The binder covered a helix of its target, an AsnC family transcriptional regulator from the Terrabacteria group, where aspartates lay beside an exposed tryptophan and valine. The site continued into the loop after that helix and a second loop nearby. All structures and effects on binding described here were computed predictions, not measurements.

Target sequence: MFDSVDQQILRILREQGRASHARIAKAVGLSAPAVGERIRKLEQAGVITGYRAVLSPEALGLGICAFVSIAPQPRNPGANLVETLSTLPEIEELHAVAGPYGYIAKVRVTTPEALDAFLDRLWVLDGVERTETTMVLRTSVERPMYLPFNDEAPSA

Starting binder, a 67-residue minibinder: SDQADIDRVAELARRGGEADRREAVDLALKLRREDSLYFRRGMRRAKRDAPDADVRRAITERAREAL

A model of the two together, with the target as the first chain:
């Protein structure tokens, strides 16, 4: 259970991952050392799992986003499909899902031709039976997870 | 027709010989130049119809080397 100070620290870091301990301390009414101790505890507890820059795919030339459903081959001896897929840099997310395919990957590439080339590379991996691809036309919302605290969760 | 070529890729995979595997991959790559979907359809048939796992791996590895 998070107290109200931990909740405030997480709200600030969700929006501003580079916020200094001093700035957080001013916002939550604690000393900077006290904030630092709370953050370390949240990190050790696995509540804060890391810090990363949030990057623009468009600025990096990754203008194509697609979701690829992947069906593994049944009883593929020696295959470790998830491990192999995890090495592909085009795959940003890989999920085991309910349904006829079993996996879905979020993929970013530069062009539609690069998407076709990536899909062909998937098809020649041992353990891939079939794929189905849905190209993203527009991303209307992409943001950090909401914080499930009692002071009015995001509206439904 | 493209369907006939896809069927031929599957037939070659069922035979499983080295020359058959080479011809299957070459035909799948020819289909790819027209539409990558036909390549993927051919590869799905070839992987399903290969007589054993060793032939299936040889087909996929040869295709990987060509791409």
């Amino acid at each position: 259970m998070f107290d109200s100070v931990d909740q405030q620290i997480l709200r600030i870091l969700r929006e501003q991952g580079r916020a200094s301990h001093a700035r957080i301390a001013k916002a939550v009414g604690l000393s900077a050392p006290a904030v630092g101790e709370r953050i370390r505890k949240l990190e050790q507890a696995g509540v804060i799992t890391g810090y990363r820059a949030v990057l623009s795919p468009e600025a990096l030339g990754l203008g194509i986003c697609a979701f690829v459903s992947i069906a593994p081959q049944p009883r593929n001896p020696g295959a470790n499909l998830v491990e192999t897929l995890s090495t592909l840099p085009e795959i940003e997310e890989l999920h085991a899902v309910a349904g006829p395919y079993g996996y879905i990957a979020k993929v970013r590439v530069t062009t539609p031709e690069a998407l076709d080339a990536f899909l062909d590379r998937l098809w020649v991996l041992d353990g891939v039976e079939r794929t189905e691809t849905t190209m993203v036309l527009r991303t209307s919302v992409e943001r950090p997870m909401y914080l499930p605290f009692n002071d009015e969760a995001p509206s439904a | 027709s493209d369907q006939a070529d896809i069927d031929r890729v599957a037939e070659l995979a069922r035979r499983g010989g080295e020359a058959d595997r080479r011809e299957a991959v070459d035909l799948a790559l020819k289909l790819r130049r027209e539409d990558s979907l036909y390549f993927r359809r051919g590869m799905r048939r070839a992987k399903r119809d290969a007589p054993d796992a060793d032939v299936r791996r040889a087909i996929t590895e040869r295709a990987r080397e060509a791409l």

At the start, binder R32 formed a salt bridge with target D120, and binder R40 with target D116 and D120. On the binder's third helix, F39 lay against target D120 and V124, R44 rested on target W123, and K47 hydrogen-bonded to the backbone of target W123, L125 and V128. The binder's fourth helix and terminal L67 gathered around target V124. Each trial made changes to the best binder so far, called the parent.

Trial 1 made R44Y/R64K, and predicted binding was far stronger than for the starting design. Binder Y44 kept the contact with target W123 and added target E129, while K64 stayed on target V124 without the arginine's hydrogen bond to its backbone. Binder M43 now met target V124, and the backbone of binder K47 and R48 bonded to target R75, although binder R56 lost its bond to target Q73. An aromatic ring plausibly suited the tryptophan better, but neither change was tried alone. This variant became the parent.

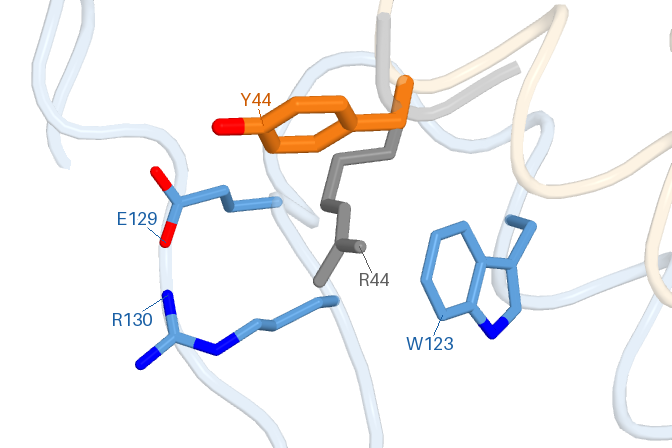
R44Y beside target W123, E129 and R130, with the old side chain in gray, the new one in orange and target residues in blue. In every panel, a dashed line is a polar contact in that particular model; the text follows the consensus of the predictions, so the two can differ.

In trial 2, taking on R48K/A63S meant a large predicted loss of binding. Binder R48 had bonded to target R75 through its backbone, and A63 had rested on target V124. The variant could not be placed reliably on the target. A serine hydroxyl may have been unwelcome beside the nonpolar valine, whereas the old contacts offered no clear objection to lysine.

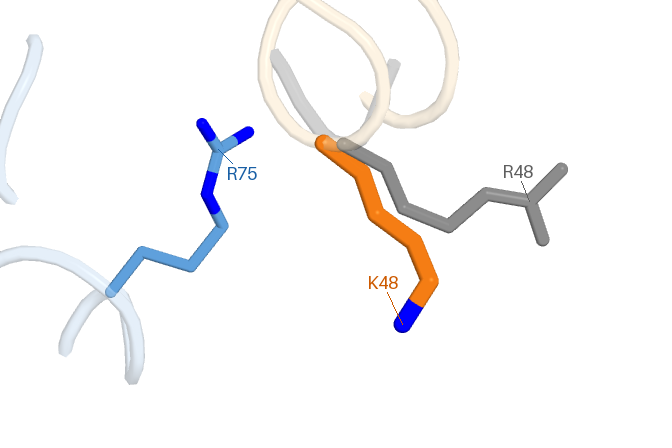
R48K overlaid on the parent's pose, with target R75.

Trial 3 evaluated R48M/A63V, and the computed verdict was unfavorable. Binder M48 only grazed target Q73, in place of the backbone bond to target R75, and V63 still touched target V124. Binder A50 also lost a backbone bond to target R75, and binder T60 came off target D126. The bulkier valine may have nudged the helices, though the methionine could equally have been responsible.

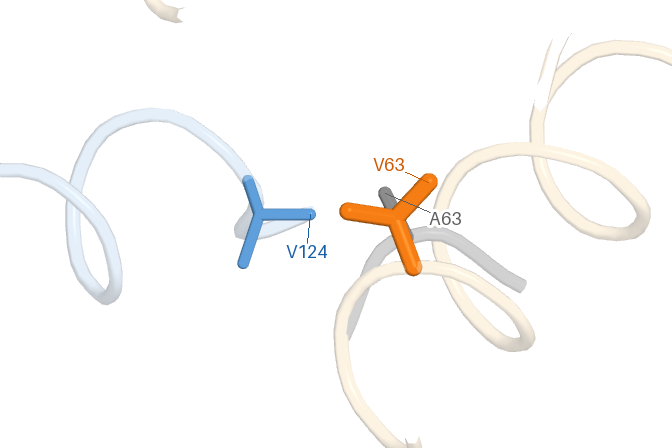
A63V next to target V124.

With P51E/L67T in trial 4, modelled binding seemed far weaker than the parent's. Binder L67 had covered target D120, R121 and V124, while P51 had only brushed target R75. No dependable pose emerged. Threonine offered less nonpolar surface, and losing proline may have loosened the loop between the binder's third and fourth helices.

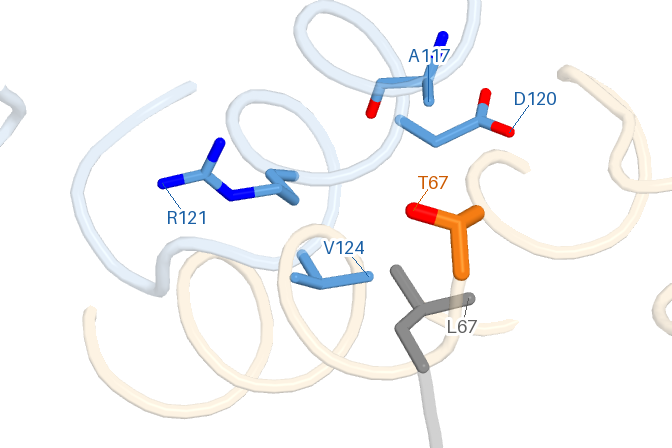
L67T superimposed on the parent's pose, near target D120, R121 and V124.

Giving the binder F39L/P51L in trial 5 was predicted to weaken binding greatly. The ring of binder F39 had spanned target D120 and V124, and the smaller leucine perhaps filled that space poorly. With the variant's placement uncertain and the loop proline also gone, the loss could not be assigned to the ring alone.

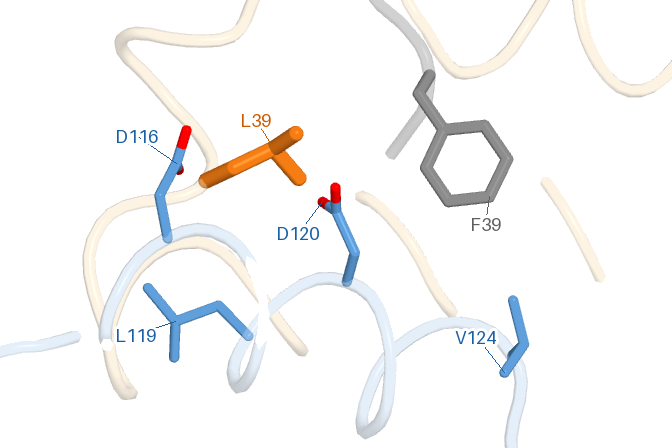
F39L laid onto the parent's pose, with target D116, L119, D120 and V124.

Trial 6 assessed A63G/K64G/L67F, and the prediction was strongly unfavorable. All the replaced binder residues had touched target V124, and the variant found no convincing position. The glycines removed packing surface and probably frayed the end of the helix, while phenylalanine may have been too bulky for the leucine's place.

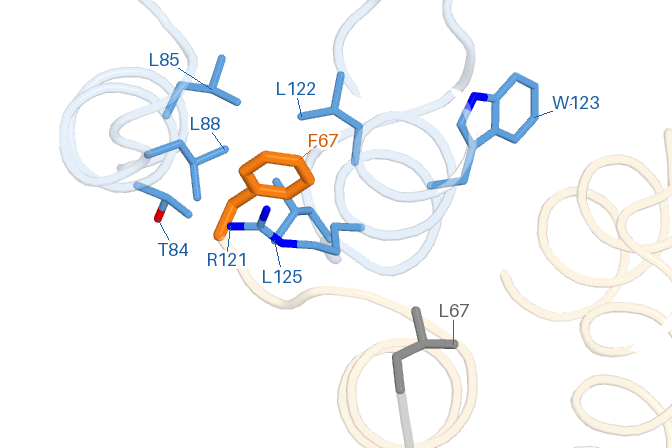
L67F overlaid on the parent's pose, with target residues including L85, R121, L122 and L125.

For D52P/R56L in trial 7, expected binding strength fell far below the parent's. Binder R56 had formed a salt bridge with target D126, despite lying near the like charge of target R75, which binder D52 scarcely touched. The new arrangement was unresolved. Leucine could not supply the salt bridge, and a second consecutive proline may have distorted the binder's loop.

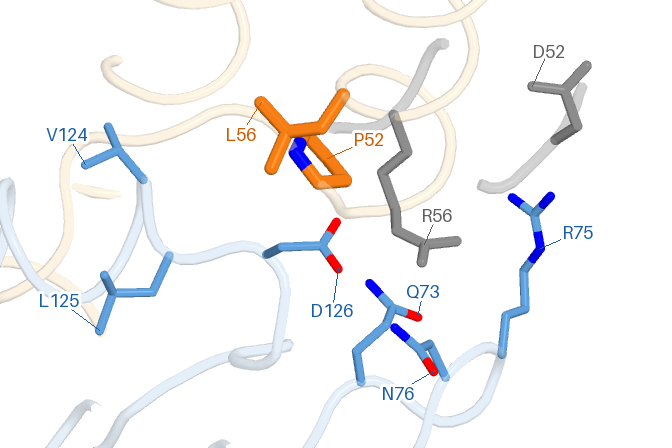
R56L and D52P set onto the parent's pose, near target Q73, R75, N76 and D126.

Adopting R40F/R57E/K64P in trial 8 brought a steep drop in predicted binding. Binder R40 had paired with target D116 and D120 while lying across target L119 and W123. Binder R57 had rested on target D126, and K64 on target V124. Without a trustworthy pose, several causes remained plausible: lost salt bridges, a new negative charge beside an aspartate, and a proline disrupting the fourth helix.

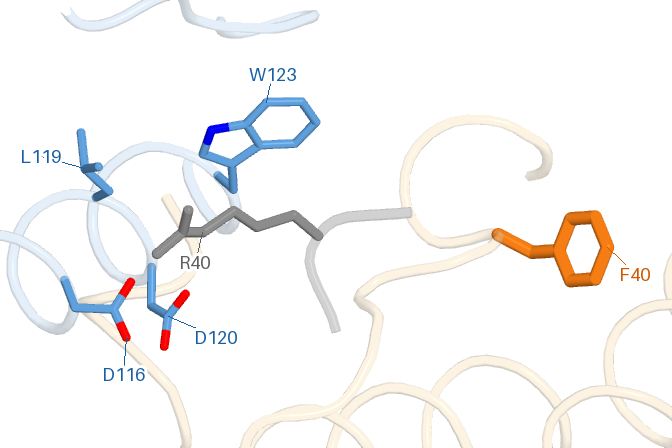
R40F superimposed on the parent's pose, with target D116, L119, D120 and W123.

Trial 9 examined P51K/K64R/L67M, and the computed effect was very unfavorable. Binder K64 and L67 had both met target V124, and the variant's contacts were uncertain. Arginine had occupied position 64 in the starting design and methionine remained nonpolar, so the old contacts explained little. The removal of binder P51 was again a possible cause.

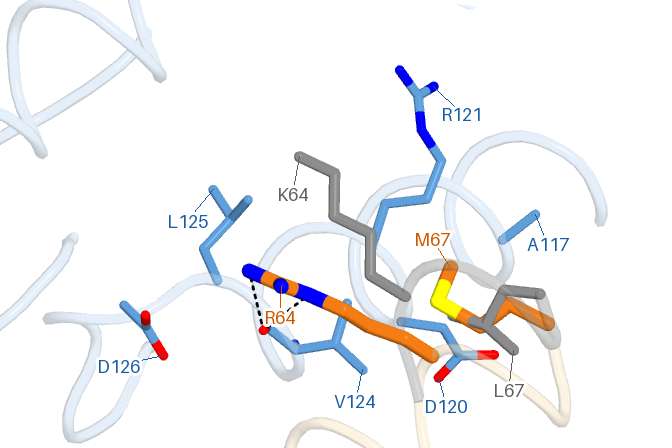
L67M and K64R with target D120, R121, V124, L125 and D126.

Predicted binding for F39Y/R40K/K47Q, in trial 10, was much lower than for the parent. Binder F39 and R40 had sat on the target helix, while K47 had bonded to the target backbone at its end. No reliable complex was obtained. Neutral, shorter glutamine probably matched those carbonyl oxygens less well. Lysine also lacked arginine's broad hydrogen-bonding group, and tyrosine added a hydroxyl to a packed site.

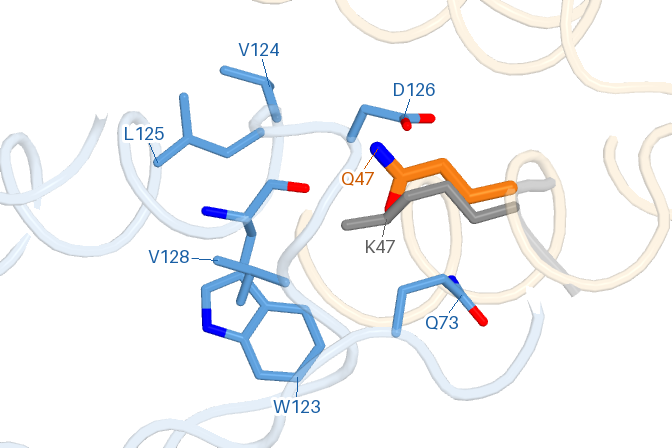
K47Q laid onto the parent's pose, near target W123, L125 and V128.

Introducing K47M/R57Y/L67N in trial 11 led to a severe loss of modelled binding. Methionine could not donate the hydrogen bonds of binder K47, tyrosine removed a positive charge beside target D126, and asparagine put a polar group where leucine had covered target V124. Any of these could have contributed, and the variant had no well-defined placement.

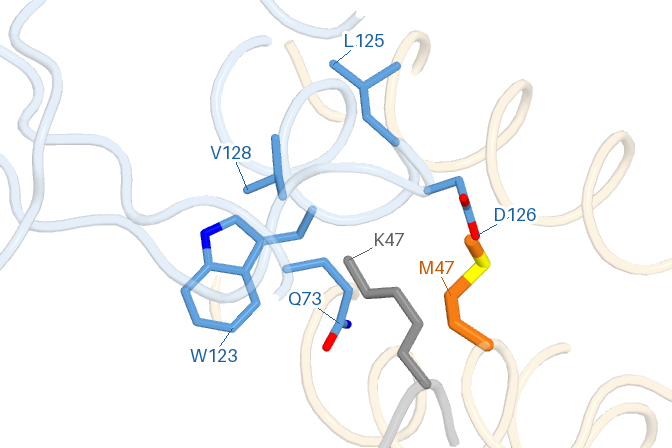
K47M overlaid on the parent's pose, with target Q73, W123, L125, D126 and V128.

R40V/R48W/T60N was evaluated in trial 12, and the prediction went heavily against it. Valine had neither the reach nor the charge of binder R40 for target D116 and D120. Binder T60 had nestled against target V124 and D126, and R48 had bonded to target R75, so their replacements may have disturbed those contacts too. The pose was too uncertain to tell.

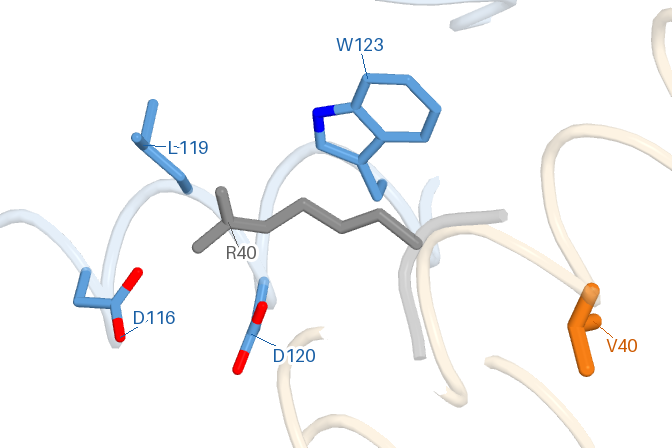
R40V set onto the parent's pose, facing target D116, L119, D120 and W123.

With Y44A/R57F in trial 13, computed binding appeared far weaker than the parent's. Binder Y44 had lain against target W123 and E129, a surface that alanine was presumably too small to cover. Phenylalanine meanwhile replaced the arginine beside acidic target D126. The variant did not settle into a credible pose, a result consistent with a role for the tyrosine ring, though it did not isolate one.

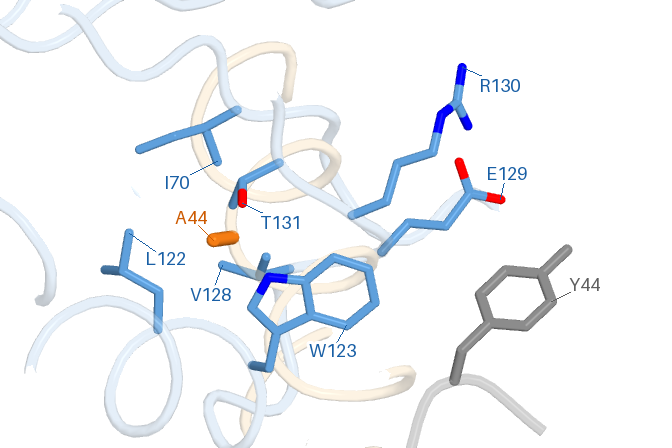
Y44A superimposed on the parent's pose, near target W123, E129 and R130.

In trial 14, taking on S36D/K47R/T60I was expected to reduce binding sharply. Binder S36 had hydrogen-bonded to target D116 and D120, which would probably repel an aspartate. Arginine kept the charge of binder K47 but may not have fitted the same backbone site, and isoleucine removed a hydroxyl near target D126. No firm pose was available to check these ideas.

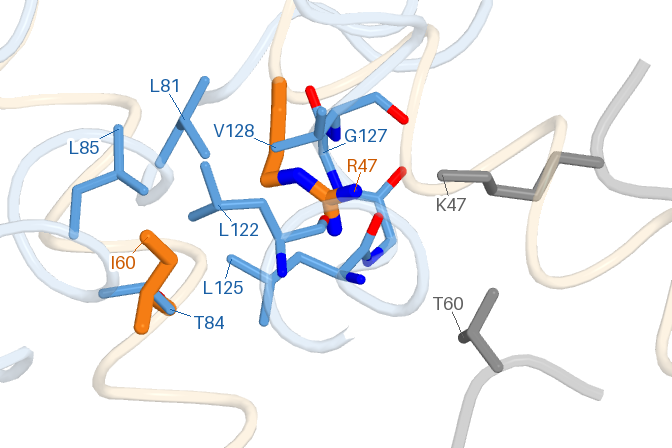
K47R and T60I laid onto the parent's pose, with target residues including L125, D126, G127 and V128.

Trial 15 assessed D2A/A53I/L67I, and the computed verdict was favorable. Binder A53 had made no lasting contact, whereas I53 rested on target P77. Binder I67 kept the leucine's contacts with target D120, R121 and V124, and position 2 had no steady partner before or after. Binder R56 gained hydrogen bonds to target N76 and the backbone of target R75, and binder R57 to the backbone of target P77. In exchange, the backbone of binder K47, R48 and A50 let go of target R75. Nonpolar packing on the proline plausibly helped the fourth helix engage this target loop, but the changes were not separated. This variant became the parent.

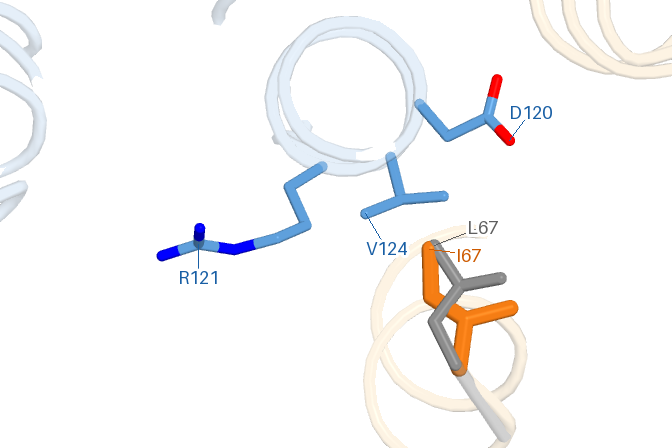
L67I against target D120, R121 and V124.

For P51K/D52S in trial 16, predicted binding was far lower than for the new parent. Neither binder residue had been in steady contact with the target, and the variant could not be positioned with confidence. Contacts therefore did not explain the loss, and an effect on the shape of the binder's loop was a reasonable guess.

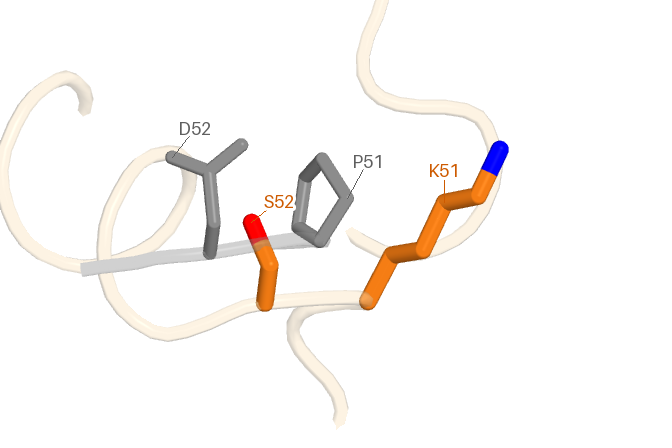
P51K and D52S, with no target residue close enough to be drawn.

The best design came from trial 15 and carried D2A/R44Y/A53I/R64K/L67I. It had a confidently modelled interface and was predicted to bind far better than the start.

Final sequence: SAQADIDRVAELARRGGEADRREAVDLALKLRREDSLYFRRGMYRAKRDAPDIDVRRAITERAKEAI

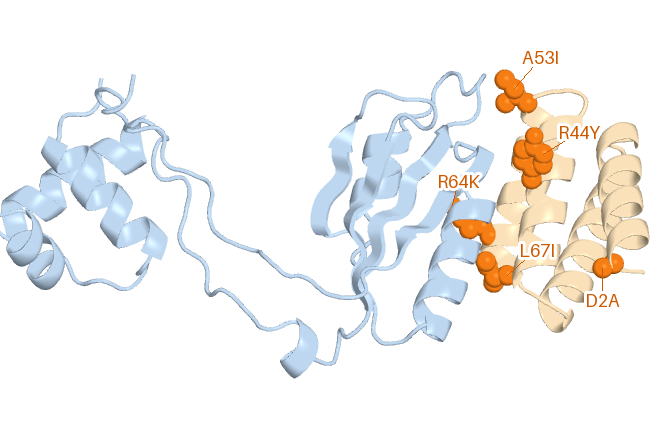
The whole final complex, with the target in pale blue, the binder in pale orange and the side chains that differ from the start as orange spheres.

The predictions favored a binder that met target D116 and D120 with positive charges and hydrogen-bond donors, supplied by R32, R40 and S36. They favored nonpolar surface around target V124, from binder F39, M43, a small A63, the side-chain stem of K64, and isoleucine or leucine at 67. Target W123 was well served by aromatic binder Y44, which also bonded to target R130 in the final design, and the adjoining target backbone by binder K47. At the target loops, the preferred design placed nonpolar I53 on target P77, T60 on target D126, and R56 and R57 against target N76 and D126.

Because changes always came in groups, each preference remained an inference. The predictions disfavored variants that replaced binder R40 or K47, added acids near the target's aspartates, put polar residues at binder 63 or 67, or brought glycine or proline into the fourth helix. They also favored leaving the binder's connecting loop intact, since every variant lacking P51 fared far worse, although that proline hardly met the target.